Target: glycine cleavage system H protein, MAASTVFYKRSTFVTHLPAEALFSPSHYWLMPEADNVWRVGFTKFATRMLGDLVDHQFEKQSGENVSSGEIVGSVEGFKAISDLYSPVTGSFAGGNPALQKDPEIIGTDPYGEGWLFRIAGTPDARCTAVEGYRSLLDATIDRMLEKEGV
Starting binder design: GEEEKERKKEEYYENVLFFVFNLENIPDQGELVERAARRLLNLLQNKIGLSYDEAEDFLRELKEEFADDPQVVENFEILIEQIREIKKRDQ

The predicted pose of the binder on its target:
Amino acid sequence: MAASTVFYKRSTFVTHLPAEALFSPSHYWLMPEADNVWRVGFTKFATRMLGDLVDHQFEKQSGENVSSGEIVGSVEGFKAISDLYSPVTGSFAGGNPALQKDPEIIGTDPYGEGWLFRIAGTPDARCTAVEGYRSLLDATIDRMLEKEGV
Amino acid sequence: GEEEKERKKEEYYENVLFFVFNLENIPDQGELVERAARRLLNLLQNKIGLSYDEAEDFLRELKEEFADDPQVVENFEILIEQIREIKKRDQ
């Protein structure tokens, strides 16, 4: 069963956004799973900003409490190191074990195999459906383009 | 040299702004803000090759480009203050 996507293009950035996901303003997608669990990953936009991902670390154990905005780990890309901020308040439910062998999947398959971690709980109130995230991308990209090349 | 730093500033421009714009999405200011500032400083120092003072100057330069956006100006000011505090602790 294939998930629906929404095409997005602005300037040189092109992606297919999962239609059923929620999105945080910090560029995470959230997909619901059973038992009030949310699978969380980076959007393609975020992975582009970090460069090819080469390492990761989780700072939470399964069962630990997490508040929205709290750091649960970090990733290292060729362009930058980024902390991982939970977009969900609840209980940490594990990181993606596939990242131990191949952290590059965060960037090459961000909406699929490259998910980051799971949290059982409630998404941050600022998370939106795909239309809200498209509007955020429009605003973000326009601000970057408008100031670029001065 | 200085030409290389200017080239790197252009190469990493969007990456720097990504960190600056995301600051407003961090719900707490204290410890989380300092950590965000250290990540940005790591980019400025290790990818662009800037000293502490050059990093501050670059952020002030970028802040002026966004003078018409009060939220972004505030984000720059918070990050600049954090970098100044980090410099004091590291010395």

Every structure, contact and ranking described here is a model's prediction; none has been measured in an experiment.

## Y13V and P27R

This design carries two mutations, Y13V in helix 1 and P27R in the loop after it, and ranks far lower than the incumbent, here the starting design. Tyr13 lay against the target's Lys147 and Glu148, and Pro27 against its Gly69; neither replacement keeps a steady contact. The whole pose also shifts, and the binder's Phe18 and Phe21 lose part of their packing. Those losses fit the result, but they cannot be assigned to either mutation. The starting design remains the incumbent.

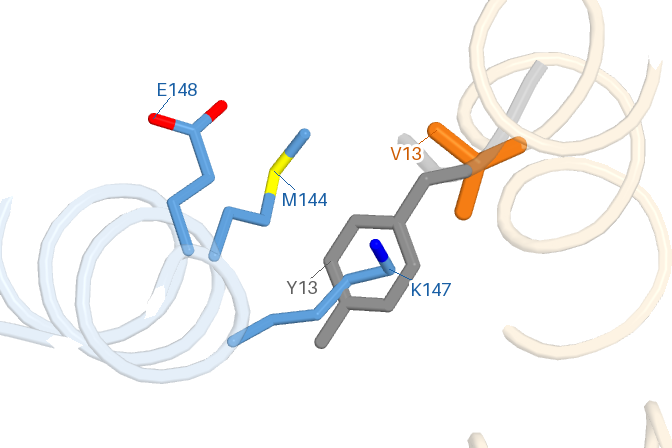
Y13V, with the old side chain in gray, the new one in orange and the target's Met144, Lys147 and Glu148 in blue. The close-ups each come from a single predicted structure, whose polar contacts are dashed; the text counts only contacts that most of the models share.

## N22A and N25L

Two asparagines near the end of helix 1 become apolar, through N22A and N25L, and the design outperforms the incumbent in silico. Asn25 used its side chain to hydrogen-bond the backbone of the target's Pro25; Leu25 gives that up and packs on Pro25, Ser26, Pro87 and Asp124. Ala22 now rests on the target's Tyr85, which Asn22 did not reach. Apolar side chains probably suit this proline- and tyrosine-lined surface better than amides, though the pose shifts too. Both mutations are carried forward.

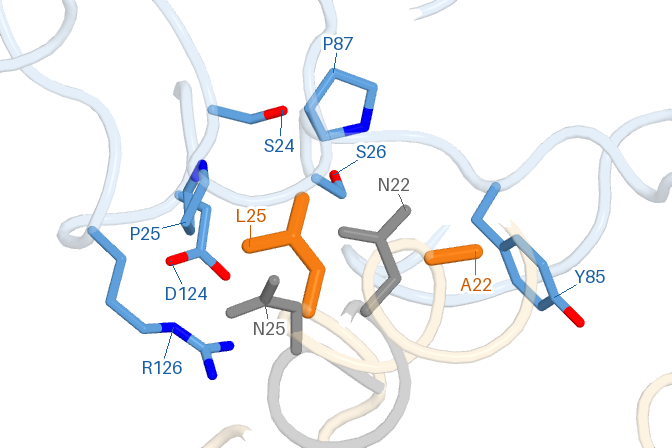
N22A and N25L beside the target's Pro25, Ser26, Tyr85, Pro87 and Asp124.

## Y13F and L32S

With Y13F in helix 1 and L32S in helix 2, the design ranks level with the incumbent, which stays. Phe13 keeps its packing on the target's Lys147 but loses Met144. Leu32 was only loosely placed near Gly69, Glu70 and Tyr85, whereas the side chain of Ser32 hydrogen-bonds the backbone of Gly69 and packs on Ile71 and Tyr85. The small polar serine seems to suit this spot at least as well as leucine, perhaps offsetting contacts lost elsewhere.

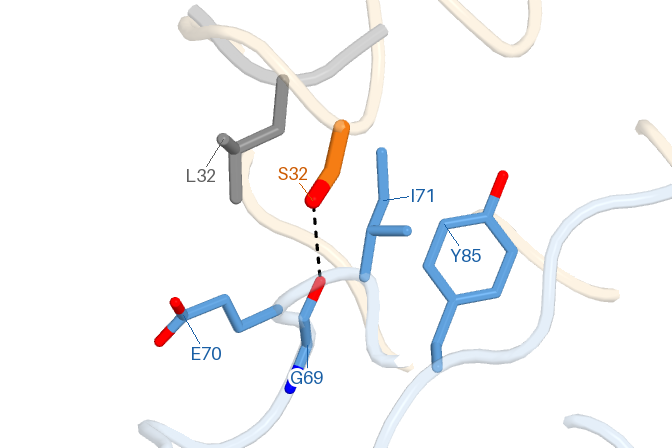
L32S beside the target's Gly69, Glu70, Ile71 and Tyr85.

## N15A, G30P, L32S and E65R

N15A, G30P, L32S and E65R enter together, and the design is predicted to bind more tightly than the incumbent. In helix 1, Ala15 loses the side-chain hydrogen bonds Asn15 made to the backbones of the target's Met49 and Leu50, but its own backbone still bonds to Met49. Ser32 again bonds to Gly69. Arg65, in helix 3, packs on Lys147 as Glu65 did, and residue 30, at the start of helix 2, touches nothing before or after. The contacts single out no cause, so the credit stays shared. All four mutations join the incumbent.

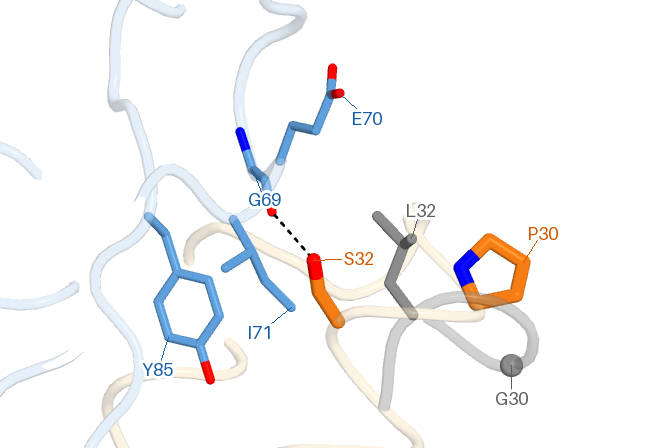
G30P and L32S beside the target's Gly69, Glu70, Ile71 and Tyr85.

## E24Y, I26T, Q29Y and R39Y

This design combines E24Y, I26T, Q29Y and R39Y, and it ranks lower, leaving the incumbent in place. Tyr24 and Tyr29 gain contacts, including hydrogen bonds to the target's Ser24 and Ser67. Thr26, however, loses Ile26's packing on Gly69 and Tyr85, and Tyr39 loses Arg39's salt bridge with Asp83. An uncharged tyrosine cannot replace that charge pairing, which may be part of the cost.

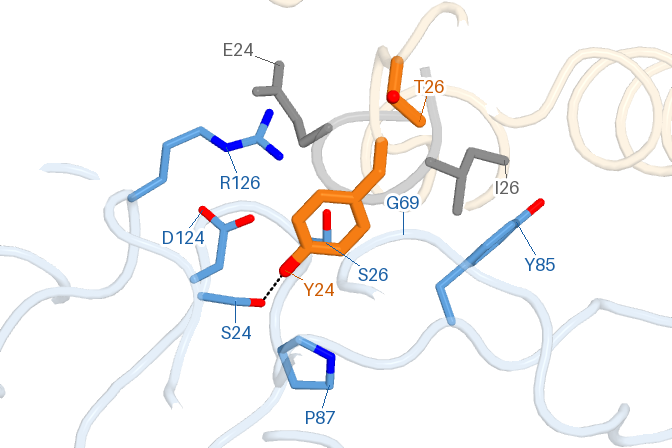
E24Y and I26T beside the target's Ser24, Ser26, Gly69, Tyr85 and Arg126.

## Y13R and I26L

Y13R and I26L leave the predicted affinity essentially unchanged, and the incumbent stays. Arg13 keeps the side-chain hydrogen bond to the backbone of the target's Met144, though not the packing on that residue. Leu26 packs on Gly69 and Tyr85 just as Ile26 did, plausibly because the two side chains are alike in size and greasiness.

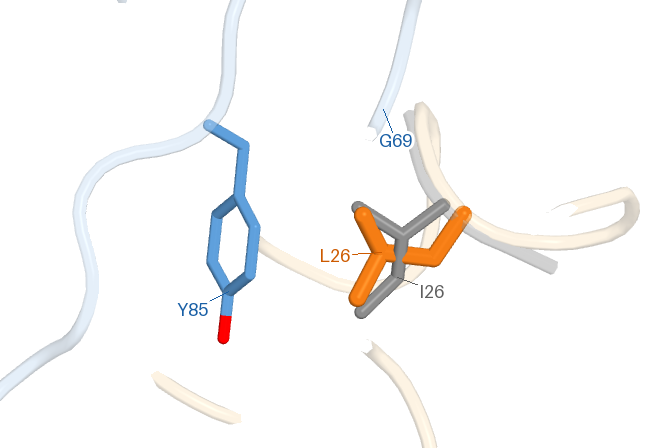
I26L beside the target's Gly69 and Tyr85.

## E14N and P27A

The mutations E14N and P27A produce a design that is on a par with the incumbent, which is retained. Asn14 still packs on the target's Met49 but loses Glu14's salt bridge with Arg48 and its contact with Met144. Pro27 was only loosely near Arg126, and Ala27 makes no steady contact. Asparagine has no charge to pair with Arg48, yet it remains polar, which may be enough here.

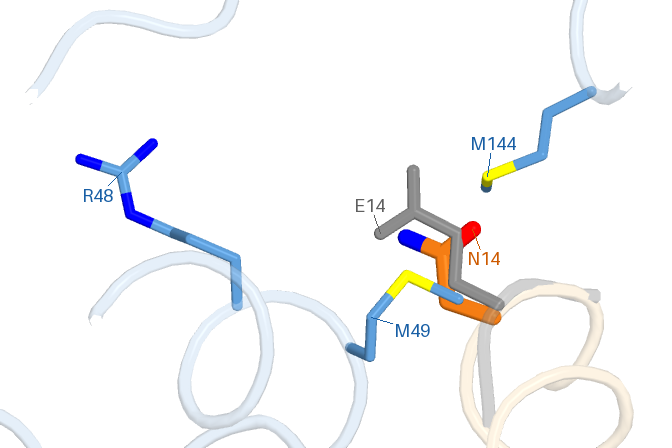
E14N beside the target's Arg48, Met49 and Met144.

## E14L and L25F

E14L is paired with L25F, and predicted affinity decreases sharply; the incumbent stands. Leu14 loses the salt bridge with the target's Arg48 and sits only loosely near its former neighbors. Phe25 touches more residues than Leu25 did, among them Ser24, Pro25 and Gly69, but gives up Tyr28 and Tyr85. Phenylalanine may be too bulky for the site leucine fills, though the two mutations cannot be separated.

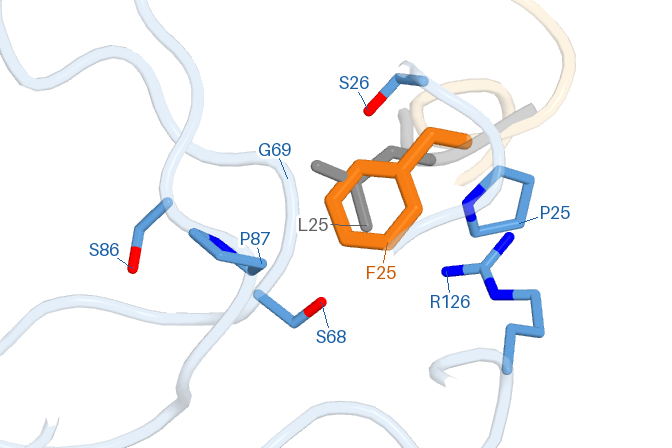
L25F beside the target's Pro25, Ser26, Gly69, Pro87 and Arg126.

## F19Q, F21P, E24I and A36V

F19Q, F21P, E24I and A36V together make a design that ranks far below the incumbent, which is kept. Phe21 packed on the target's His27, Met49, Thr140 and Met144; Pro21 retains only His27, plus a backbone hydrogen bond to Ser26. Gln19 trades packing on Ala80 for a hydrogen bond to Ser82. Ile24 keeps Glu24's contacts, and Val36 gains Tyr85. The loss of a large aromatic side chain at 21 is a likely contributor, but not an isolated one.

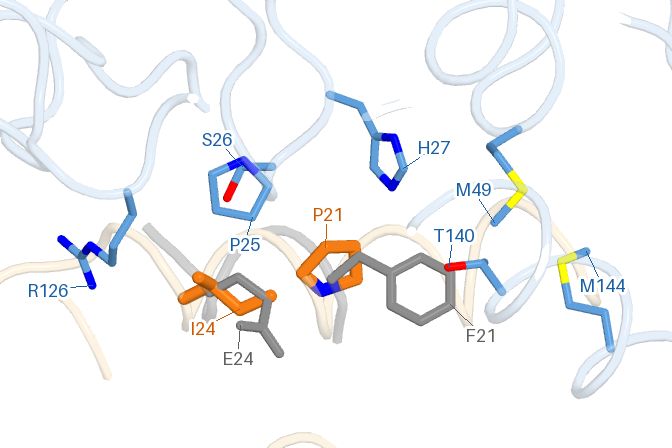
F21P and E24I beside the target's Pro25, His27, Met49, Arg126, Thr140 and Met144.

## Y13F, L25N, Q29Y and R65E

Here Y13F, L25N, Q29Y and R65E are combined, and the design underperforms the incumbent in silico, so none is adopted. Asn25 bonds to the target's Ser26 but loses Leu25's packing on Tyr28, Tyr85 and Pro87. Tyr29 gains Ser67 and Glu70 while losing the side-chain bond to the backbone of Ser68. Glu65 still meets Lys147, but now lies near the like-charged Glu146. Polar asparagine probably suits the apolar surface around position 25 less well than leucine.

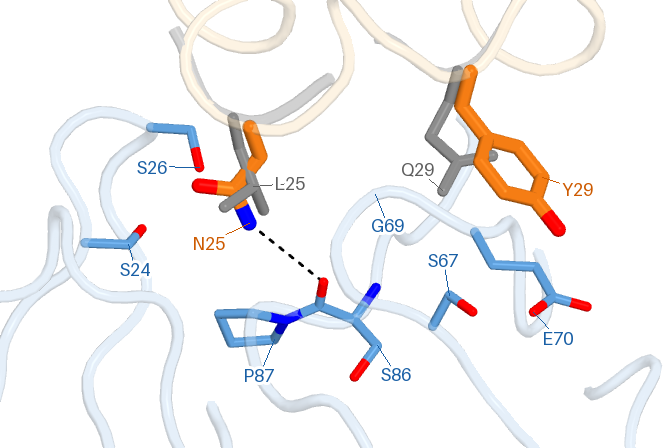
L25N and Q29Y beside the target's Ser26, Ser67, Gly69, Glu70 and Pro87.

## A22H and Q29H

A22H and Q29H bring in two histidines, and the design ranks about equal to the incumbent, which remains. His22 reaches further than Ala22, packing on the target's Ser26, Tyr28, Phe42 and Tyr85 and hydrogen-bonding Tyr28. His29 keeps Gln29's contacts with Ser68 and Gly69. The larger side chain at 22 may earn little because other contacts fall away, including that of Phe21 with His27.

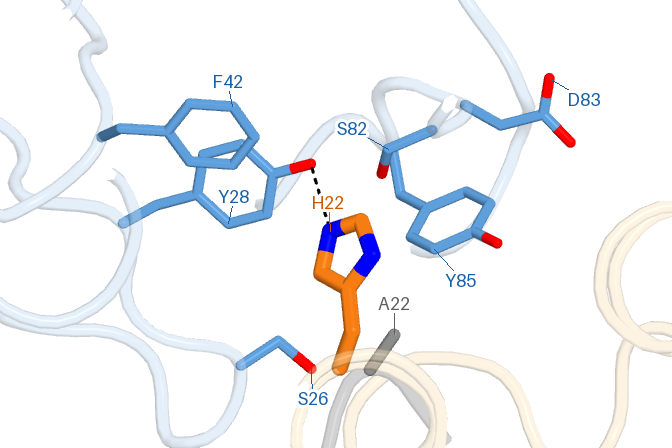
A22H beside the target's Ser26, Tyr28, Phe42 and Tyr85.

## E11P, L25Y, L43T and F66Y

Carrying E11P, L25Y, L43T and F66Y, this design is predicted to bind much more weakly, and the incumbent holds. Pro11 loses the backbone hydrogen bond to the target's Lys79. Tyr25 packs only on Pro25, losing Tyr28, Tyr85, Pro87 and Asp124. Thr43 gains Ala80, and Tyr66 gains a side-chain bond to the backbone of Arg143. Tyrosine's extra bulk and polarity may suit position 25 poorly, but the pose shifts and the cause stays open.

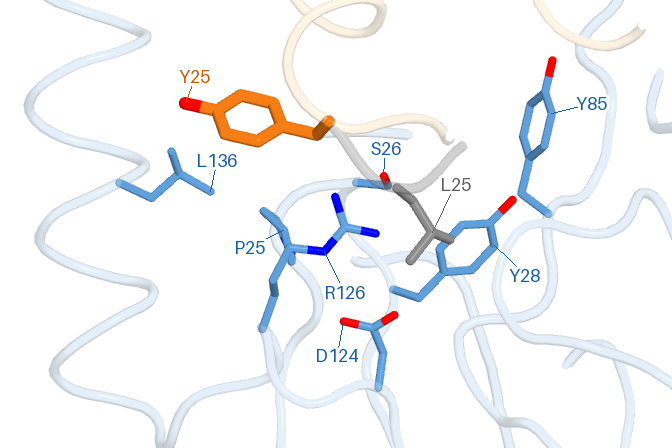
L25Y beside the target's Pro25, Tyr28, Tyr85, Asp124 and Arg126.

## Y13A, L43M, K47N and D90E

Y13A, L43M, K47N and D90E make no appreciable difference to the ranking, and the incumbent stays. Ala13 loses all steady contact with the target, Met144 included. In helix 2, Met43 packs on Lys79 and Ala80, which Leu43 barely met, and Asn47 hydrogen-bonds the backbone of Lys79 instead of Phe78. Residue 90 lies away from the interface. The longer, still apolar methionine may compensate for what alanine loses.

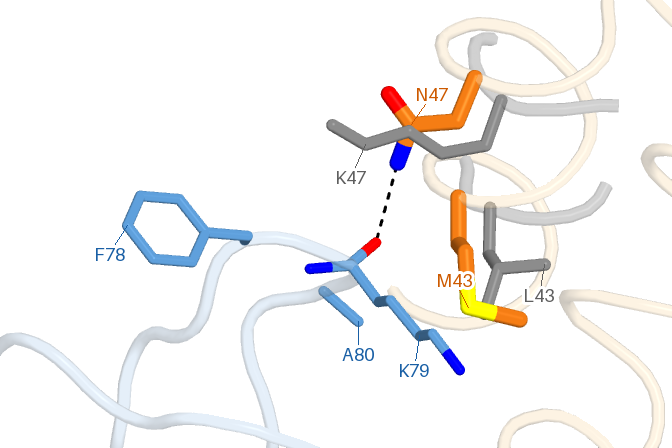
L43M and K47N beside the target's Phe78, Lys79 and Ala80.

## F18M and E24Y

F18M and E24Y yield a design that ranks neither clearly above nor clearly below the incumbent, which is kept. Met18 holds the target's Ala46, Met49 and Leu50, exchanging Phe42 for His27. Tyr24 preserves the packing on Pro25 and the backbone hydrogen bond to Arg126. Methionine is also large and apolar, which probably explains why it can stand in for phenylalanine.

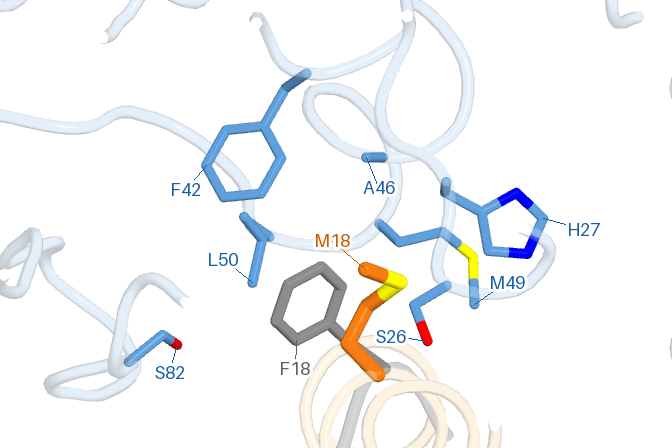
F18M beside the target's His27, Phe42, Ala46, Met49 and Leu50.

## E10I and A22F

With E10I and A22F the design ranks lower than the incumbent, which is retained. Residue 10 has no steady target contact in either form. Phe22 adds packing on the target's Ser26 and Tyr28 to that on Tyr85, but nearby Leu25 loses its backbone hydrogen bond to Arg126 and Phe21 loses His27. Phenylalanine's bulk may disturb these neighbors.

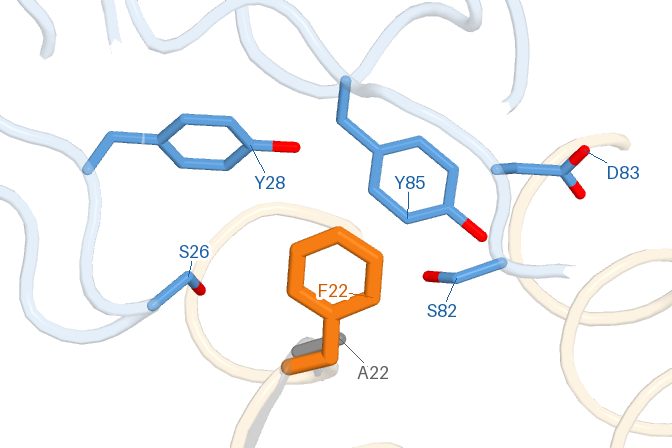
A22F beside the target's Ser26, Tyr28 and Tyr85.

## The best design and what the target favors

The best design carries N15A, N22A, N25L, G30P, L32S and E65R, and ranks far higher than the starting one.

Final binder design: GEEEKERKKEEYYEAVLFFVFALELIPDQPESVERAARRLLNLLQNKIGLSYDEAEDFLRELKERFADDPQVVENFEILIEQIREIKKRDQ

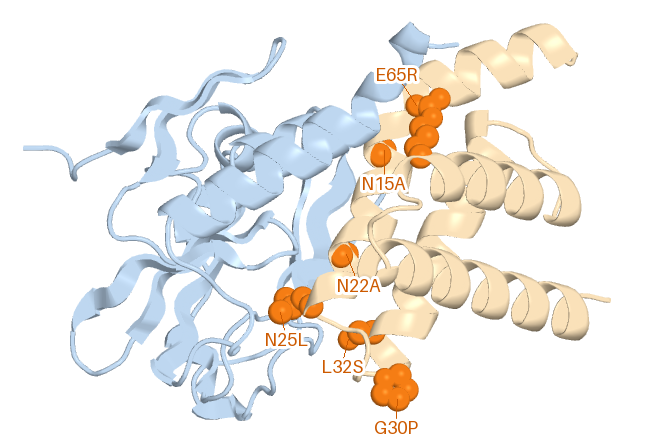
The whole complex, with the target in pale blue, the binder in pale orange and the changed side chains as orange spheres.

The predictions favor an apolar face on helix 1. Position 25 appears to want leucine: designs with asparagine, phenylalanine or tyrosine there all rank lower, though always with other mutations present. Position 22 favors something small; histidine is tolerated, while phenylalanine accompanies a drop. Position 18 accepts phenylalanine or methionine, and position 21 is best left as phenylalanine rather than proline. Position 13 is forgiving, since phenylalanine, arginine and alanine each appear in designs that hold level.

Around the target's Gly69, the predictions accept serine at 32 and isoleucine or leucine at 26. Glutamine or histidine suits 29, whereas tyrosine appears there only in lower-ranked designs. Arginine at 39 pairs with the target's Asp83, and its replacement by tyrosine coincides with a loss. Arg35 pairs with Glu59 and Asp83 but is never varied, so its importance is untested. At 14, glutamate or asparagine is safer than leucine. The main things to avoid are proline within helix 1, bulk at 25 and lost charge pairing at 39, each a tendency seen in combination rather than proven alone.